Nanobody design against an ABM domain-containing protein

The surface covered by the binder takes in one helix, the loop that follows it and the neighbouring strands of an ABM domain-containing protein from Alphaproteobacteria. The binder was a nanobody of 123 residues. Every structure and every judgement about binding here came from computation, not from experiment.

Target sequence: MYVRVTTFEVEPASLDKLSEKIVKMAPIAKALPGVLDIYVAWRSDGHGVVVAAYASEGAAMKAVARLQAVWGELAGLLKSAPRTNSYESVEHIFG

Starting nanobody: QVQLQESGGGLVQAGGSLRLSCAASGRTTSLKAMGWFRQAPGKEREFVTAIGFKGGWTNYADSVKGRFTISRDNAKNTAYLQMNSLKPEDTAVYYCAGTNLWFETDEKFYKYWGQGTQVTVSS

The predicted pose of the binder on its target:
């Protein structure tokens, strides 16, 4: 299992549009092999996080280019560039 | 087949400034972002900054935010790193890097690498 955590910021006034775009883009992520789960969470002040779990590092490397196209659709809503960290050691507590 | 060449490194006193350049050649149409990583002696290489070609997005490591500025000249396929208010902890080999992803901070997703340029900040 391999996890990527991306932090982002949007203007609070854009949060409803952010939610709409995430729902619209979800089928793209669901169709990608090796993507296990993705959570998108945000605060009312516009700070948000994406947590993406992949079957392996190799699966993540294949999927990330396709998932970056999703971020391109969100580009106009973001206050700044997203920031991503990768984690190769993962414990799945509820699995 | 993208080649990256850094320049502009050197020795500078604390509080000083340097400007690094990275010229890209070859199949540069495959590049979607360019950035800088650095490696201090005995440390792992770390992300410094990157600029995405779509939207002009910039990322900065917290340790350099407000002091470093990345920019790009699209016509010359060249990225620039303006480093101001330099500190001794900024001493490192600085590597230019390129990716086919339009934003990324993990070096494992950067496909193209320069040879590195030394930056030394004396107290």
């Amino acid at each position: 299992m391999y996890v990527r955590v991306t932090t982002f910021e949007v203007e609070p006034a854009s949060l409803d549009k952010l939610s709409e775009k995430i729902v619209k883009m979800a089928p793209i992520a669901k169709a990608l092999p090796g993507v296990l789960d993705i959570y998108v969470a945000w605060r009312s002040d516009g700070h948000g996080v994406v947590v993406a779990a992949y079957a392996s590092e190799g699966a993540a490397m294949k999927a990330v280019a396709r998932l970056q196209a999703v971020w391109g659709e969100l580009a106009g809503l973001l206050k700044s560039a997203p920031r991503t960290n990768s984690y190769e050691s993962v414990e799945h507590i509820f699995g | 087949q993208v080649q990256l060449q850094e320049s502009g490194g050197g020795l500078v006193q604390a509080g000083g400034s340097l400007r690094l350049s990275c010229a890209a050649s070859g199949r540069t149409t495959s590049l979607k972002a360019m950035g800088w990583f650095r490696q201090a002696p005995g440390k792992e290489r770390e992300f410094v900054t990157a600029i995405g070609f779509k939207g002009g997005w910039t990322n900065y490591a917290d340790s350099v935010k407000g002091r470093f500025t990345i920019s790009r000249d699209n016509a010359k396929n060249t990225a620039y790193l303006q480093m101001n208010s330099l500190k001794p902890e900024d001493t490192a080999v600085y590597y230019c890097a390129g990716t086919n992803l339009w934003f990324e901070t993990d070096e494992k997703f950067y496909k193209y690498w320069g040879q590195g340029t030394q930056v030394t900040v004396s107290s």

Residues are numbered sequentially along each chain, not by an antibody scheme, and all mutations belong to the binder. The starting nanobody could not be placed on the target with confidence, so it had no dependable contacts.

The first design made W102L+T105I+F109W, all in CDR3. It ranked worse than the start. Its placement was also uncertain, so no contact could explain the difference.

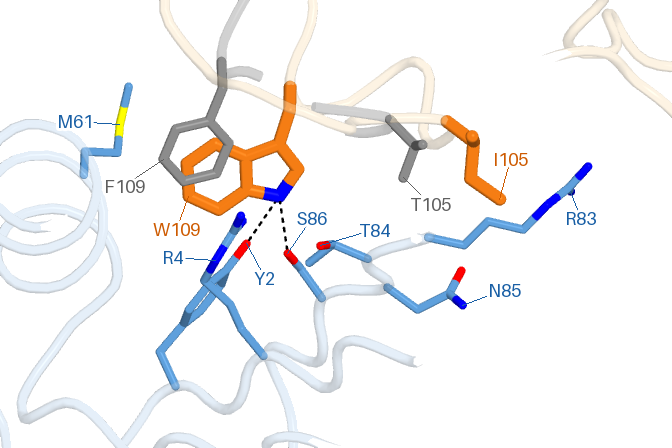
T105I and F109W near target Arg4, Met61 and Arg83, with old side chains gray, new ones orange and target residues blue. Here and below, any dashes link polar atoms that lie close in one sampled model; some don't hold up in repeat predictions, and the text doesn't count them.

N59T+T105I+F109W paired the same mutations at 105 and 109 with a smaller polar side chain in CDR2. This design underperformed the start in silico, again without a reliable binding mode.

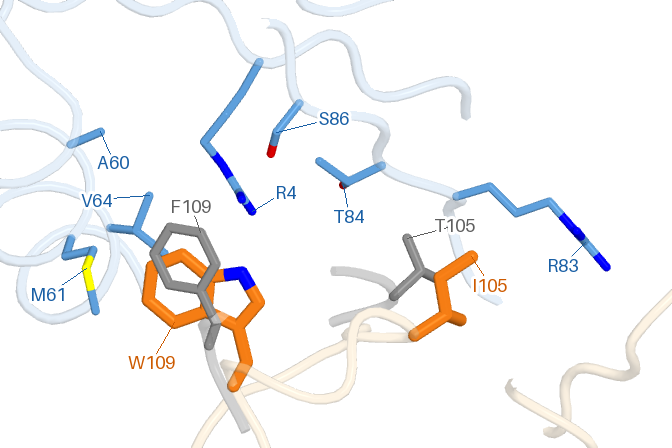
T105I and F109W near target Arg4, Val64 and Arg83.

K54R+F103A+F109K kept a positive charge in CDR2 and removed two aromatic rings from CDR3. The combination was predicted to be deleterious. With neither version convincingly docked, the cause remained unknown.

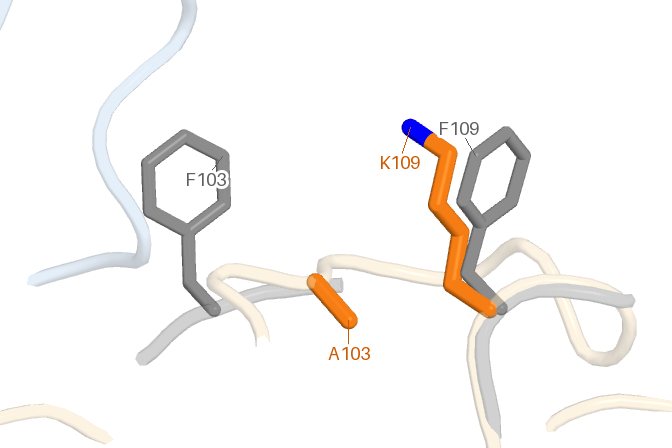
F103A and F109K, with the old binder laid onto the new pose and no target residue close enough to draw.

F103W+E104M+F109L enlarged one CDR3 ring and replaced an acid and another ring with aliphatic side chains. It ranked worse and gave no trustworthy complex, so the start remained the best design so far.

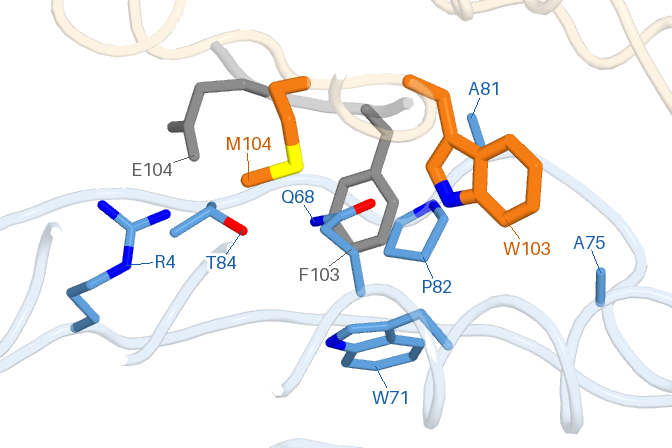
F103W and E104M near target Arg4, Trp71 and Pro82.

W57F+L101N+D106E shrank a CDR2 ring and, in CDR3, made a leucine polar and lengthened an acid. None of the old residues had a known partner. The design outperformed the start in silico and became the best design so far. A defined interface now appeared. Binder Phe57 lay along the target loop from Leu78 to Ala81, and binder Asn101 rested against target Gln68. Binder Glu106 formed a salt bridge with target Arg4, touched Asn85 and hydrogen-bonded to Ser86, including its backbone. The longer acid may have helped by reaching this strand, although all three mutations arrived together.

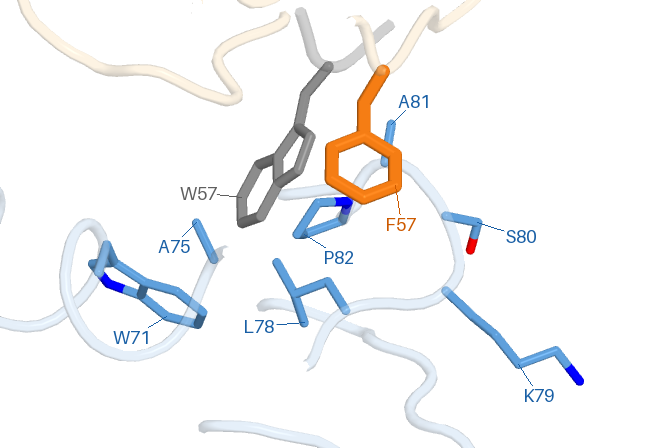
W57F beside target Leu78, Lys79, Ser80 and Ala81.

N101T+W102I+K108H changed three CDR3 residues facing the target helix. Asn101 had touched target Gln68, Trp102 had made a backbone hydrogen bond to Gln68 and leaned on Trp71 and Ala75, and Lys108 had formed a salt bridge with target Glu57. The design ranked far worse, and its placement became unreliable. A shorter, mostly neutral histidine would struggle to keep the salt bridge, but either β-branched substitution might also have disturbed the loop.

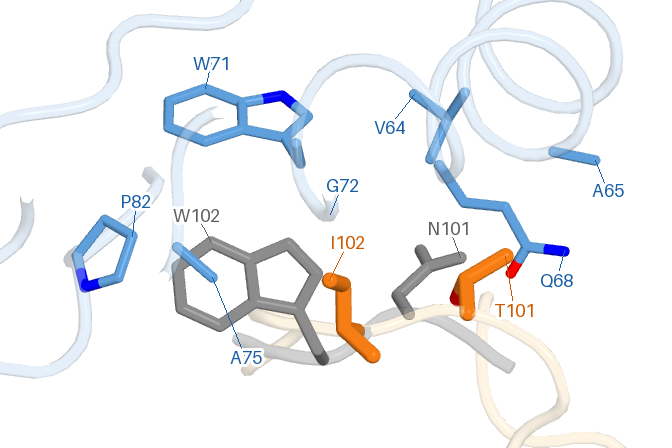
N101T and W102I near target Gln68, Trp71 and Ala75.

In A33L+G55L+F109W, neither Ala33 in CDR1 nor Gly55 in CDR2 had touched the target consistently, while Phe109 had sat against target Arg4, Met61 and Val64. The set was predicted to be advantageous and was carried forward. Binder Trp109 kept those partners and added target Ala60, Leu55 reached target Ala75, and Leu33 made no lasting contact. Elsewhere, the backbone of binder Tyr60 gained a hydrogen bond to target Arg83, binder Lys65 no longer lay near that like charge, and Glu106 lost its salt bridge. Wider nonpolar coverage of the helix plausibly contributed, but no mutation could be credited alone.

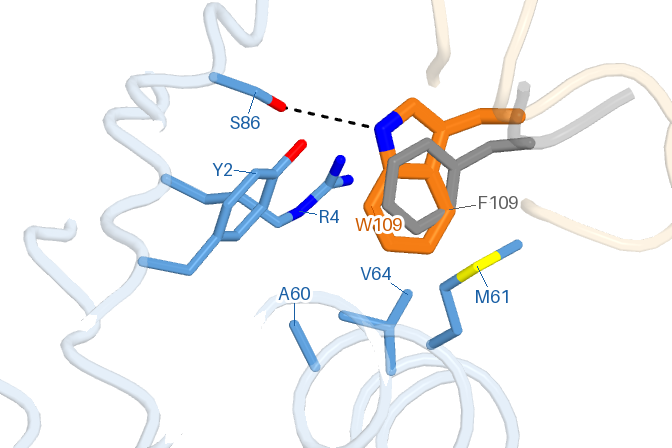
F109W among target Arg4, Ala60, Met61 and Val64.

N59I+F103M replaced an asparagine that had hydrogen-bonded to target Arg83 and the backbone of Pro82, and a phenylalanine that had nestled against target Trp71, Leu78 and Pro82. The pair was predicted to be severely damaging, leaving no credible binding mode. Isoleucine has no side-chain group for hydrogen bonding, and flexible methionine may fill a hydrophobic patch less well than a rigid ring. Either loss could have been responsible.

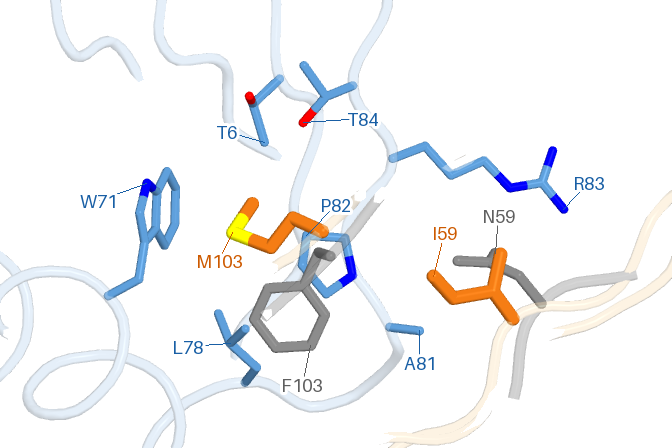
N59I and F103M near target Trp71, Leu78, Pro82 and Arg83.

T105I removed a CDR3 hydroxyl from a residue that had hydrogen-bonded to the backbone of target Thr84. It ranked better and joined the best design so far. Binder Ile105 packed against target Arg83, and Phe103 gained contact with target Ala81. Because this mutation stood alone, the gain belonged to it, probably because covering the aliphatic part of the arginine was worth more than the hydrogen bond. Its presence in the first two designs had evidently not been enough to establish an interface.

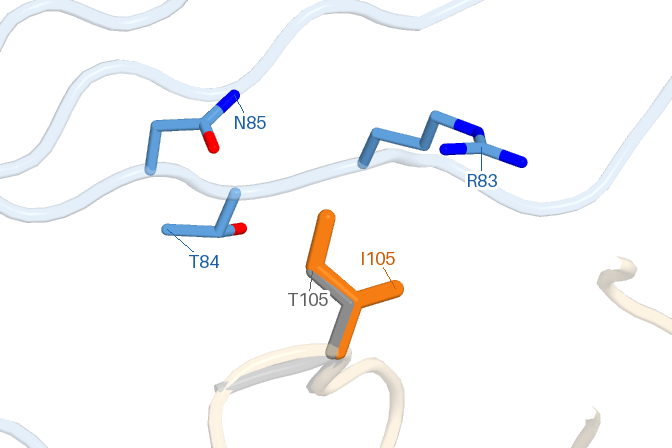
T105I beside target Arg83, Thr84 and Asn85.

E106D shortened the acid that had lain against target Asn85 and hydrogen-bonded to Ser86. The design underperformed by a wide margin in silico. Binder Asp106 only grazed Ser86, while Phe103 gained a backbone hydrogen bond to target Thr84 and lost touch with Ala81. The charge was unchanged, so reach was the likely issue: without one methylene, the carboxylate apparently fell short of the strand.

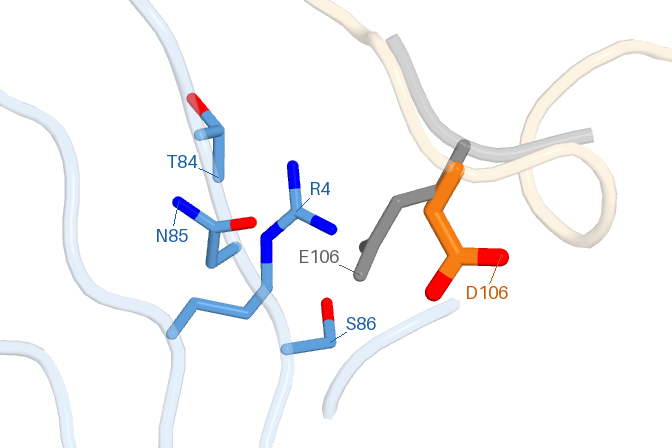
E106D near target Arg4, Asn85 and Ser86.

S30I+N59T+W102L altered all three CDRs. Ser30 had had no regular partner, and Asn59 had hydrogen-bonded to target Pro82 and Arg83. Trp102 had hydrogen-bonded to target Gln68 and covered the helix from there to Ala75. The design ranked far worse and could not be docked reliably. Threonine may have been too short to replace the asparagine's bonds, though this design could not separate that from the other mutations.

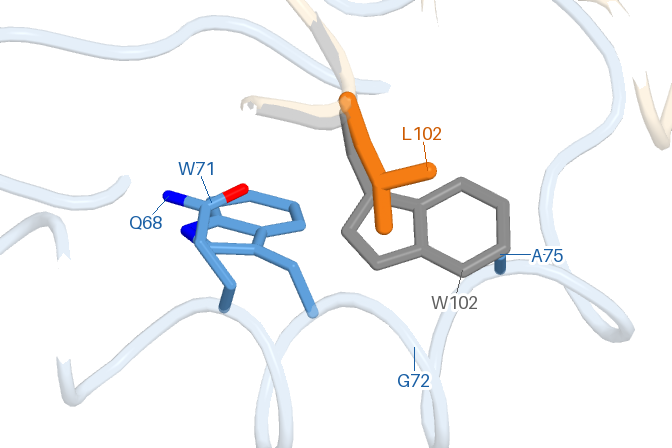
W102L near target Gln68, Trp71, Gly72 and Ala75.

In T58S+N101Y+E104D, binder Thr58 had merely brushed target Ala81, Asn101 had touched Gln68, and Glu104 had formed a salt bridge with Arg4. These mutations were predicted to be strongly deleterious, and the complex lost its definition. A shortened acid may have missed the arginine, or a bulky tyrosine may have crowded the helix.

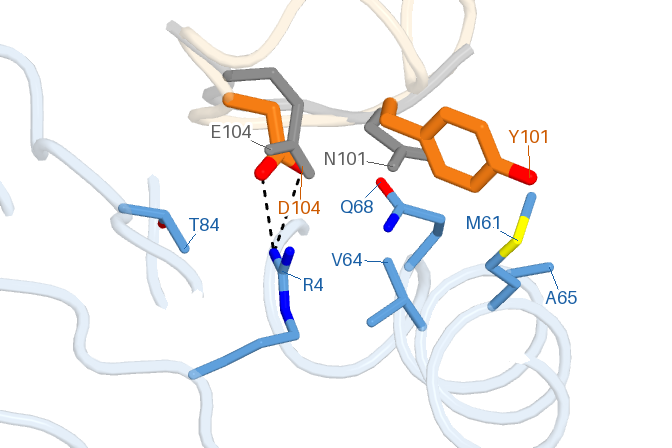
N101Y and E104D near target Arg4, Val64 and Gln68.

N100T+E104D+K108S replaced a residue in marginal contact with target Gln68, along with the binder's salt-bridge partners for target Arg4 and Glu57. It too ranked far worse, with no dependable placement. Weakening both ion pairs at once was a reasonable explanation, although E104D was never tested alone.

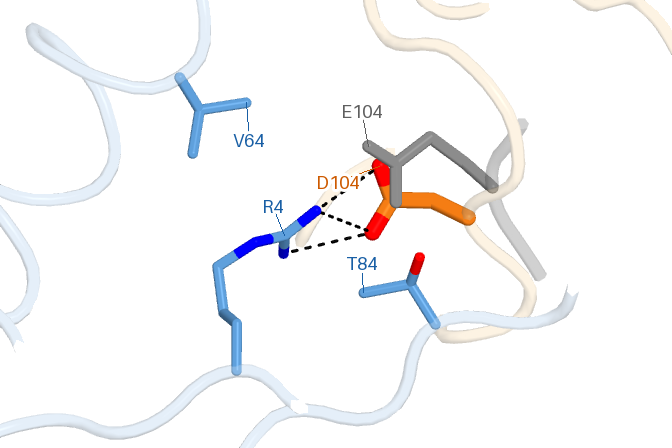
E104D near target Arg4, Val64 and Thr84.

K54E+W102L reversed the charge of a CDR2 residue with no persistent contact and shrank the tryptophan that had spanned target Gln68, Trp71, Gly72 and Ala75. The design outperformed the best design so far in silico and replaced it. Binder Leu102 kept the backbone hydrogen bond to Gln68 and the packing against Trp71, while Glu54 found no steady partner. Binder Phe57 lost contact with target Lys79, and Asn59 lost its bond to Pro82. The contacts did not explain the gain. Leucine was nevertheless acceptable here, which shifted suspicion for the S30I+N59T+W102L result toward its other two mutations.

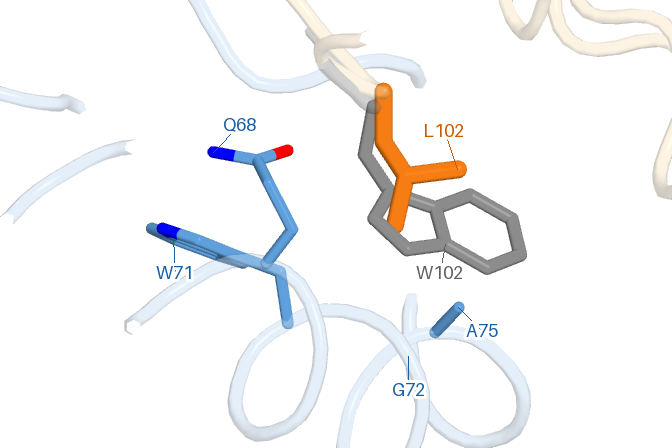
W102L alongside target Gln68, Trp71, Gly72 and Ala75.

G52N+N100E+K111D changed one position in CDR2 and two in CDR3. Of these, only Asn100 had touched the target, lightly, at Gln68. The set was predicted to be beneficial and was kept. None of the new residues made a lasting contact, and binder Phe103 lost its contact with target Trp71. Any benefit was presumably indirect, perhaps through loop shape or a more negative overall charge.

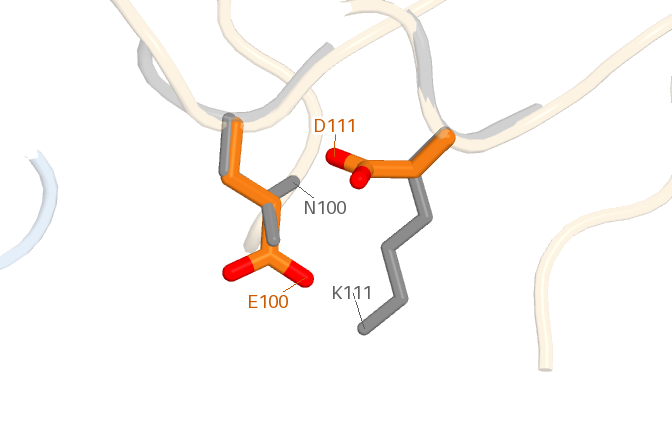
N100E and K111D, with no target residue close enough to draw.

T58N+N101S+E106Q changed the threonine that had skimmed target Ala81, the asparagine against Gln68 and the glutamate bonded to Ser86. It ranked far worse, and no convincing complex remained. Glutamine has the length of glutamate but not its charge, so it may have accepted hydrogen bonds less well. The other two mutations could also have contributed.

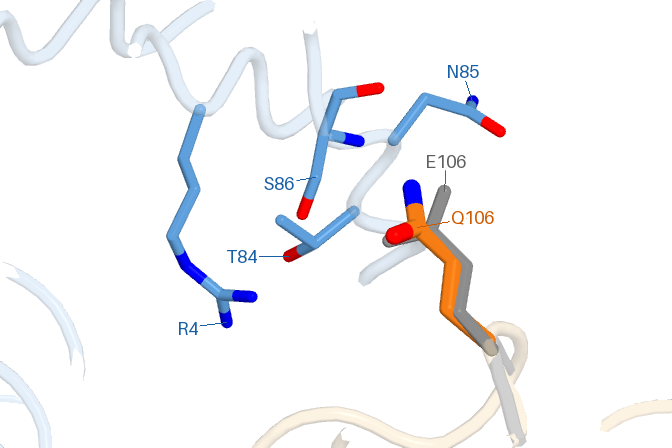
E106Q near target Arg4, Asn85 and Ser86, with the variant laid onto the earlier design's pose.

N101F+F103Y put a ring in place of the asparagine against target Gln68 and added a hydroxyl to the phenylalanine against Leu78, Ala81 and Pro82. The pair was predicted to be highly damaging and left the placement uncertain. Burying a hydroxyl in that nonpolar patch may have been costly. Thr, Tyr, Ser and Phe at 101 had all appeared in much poorer designs, suggesting a particular role for asparagine, though each came with other mutations.

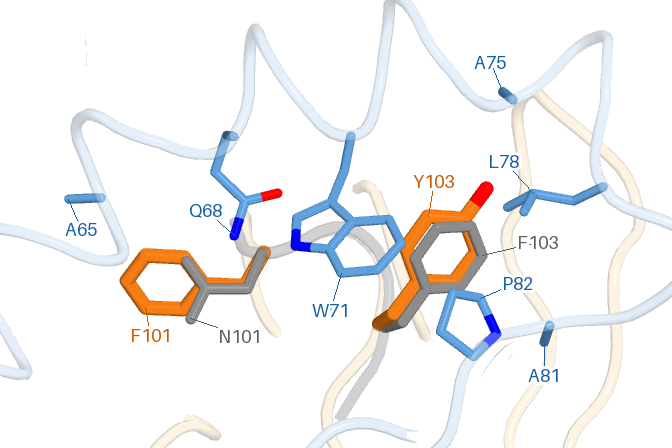
N101F and F103Y near target Gln68, Trp71, Leu78 and Pro82.

The best design overall was therefore the one completed by G52N+N100E+K111D. It carried A33L+G52N+K54E+G55L+W57F+N100E+L101N+W102L+T105I+D106E+F109W+K111D, ranked far better than the start and had a confidently predicted interface.

Final nanobody: QVQLQESGGGLVQAGGSLRLSCAASGRTTSLKLMGWFRQAPGKEREFVTAINFELGFTNYADSVKGRFTISRDNAKNTAYLQMNSLKPEDTAVYYCAGTENLFEIEEKWYDYWGQGTQVTVSS

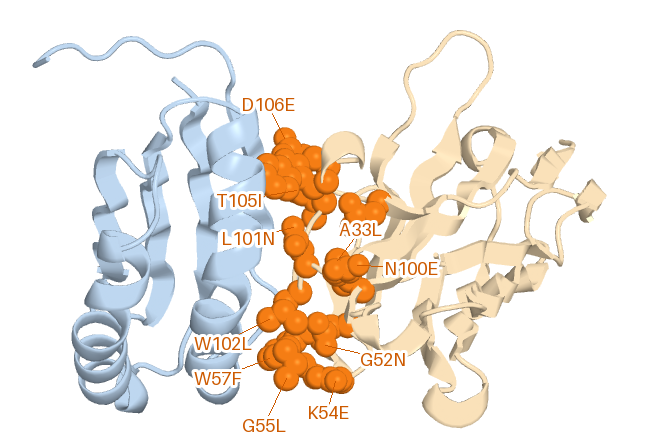
The whole final complex, with the target pale blue, the binder pale orange and side chains that differ from the start as orange spheres.

Against this target, the predictions favored nonpolar packing bordered by polar groups of the right length. The clearest evidence, from single mutations, was for binder Glu106 reaching target Ser86 and for hydrophobic Ile105 against target Arg83. On the target helix, the favored binder had a large ring, Trp109, over Ala60, Met61 and Val64, which also touched Tyr2 and Arg4 and hydrogen-bonded to Ser86. It placed the compact amide of Asn101 against Gln68, and Leu102 and Leu55 against Trp71 and Ala75, respectively. Binder Phe57 and Phe103 covered the target loop around Leu78 and Ala81, while Asn59 hydrogen-bonded to target Pro82 and Arg83, and the Tyr60 backbone to Arg83. Binder Glu104 and Lys108 supplied opposite charges for target Arg4 and Glu57.

The predictions argued most directly against shortening Glu106. With less certainty, since these mutations came in groups, they also disfavored neutralizing Glu106, shortening Glu104, removing the charge of Lys108, and replacing Asn59, Asn101 or Phe103.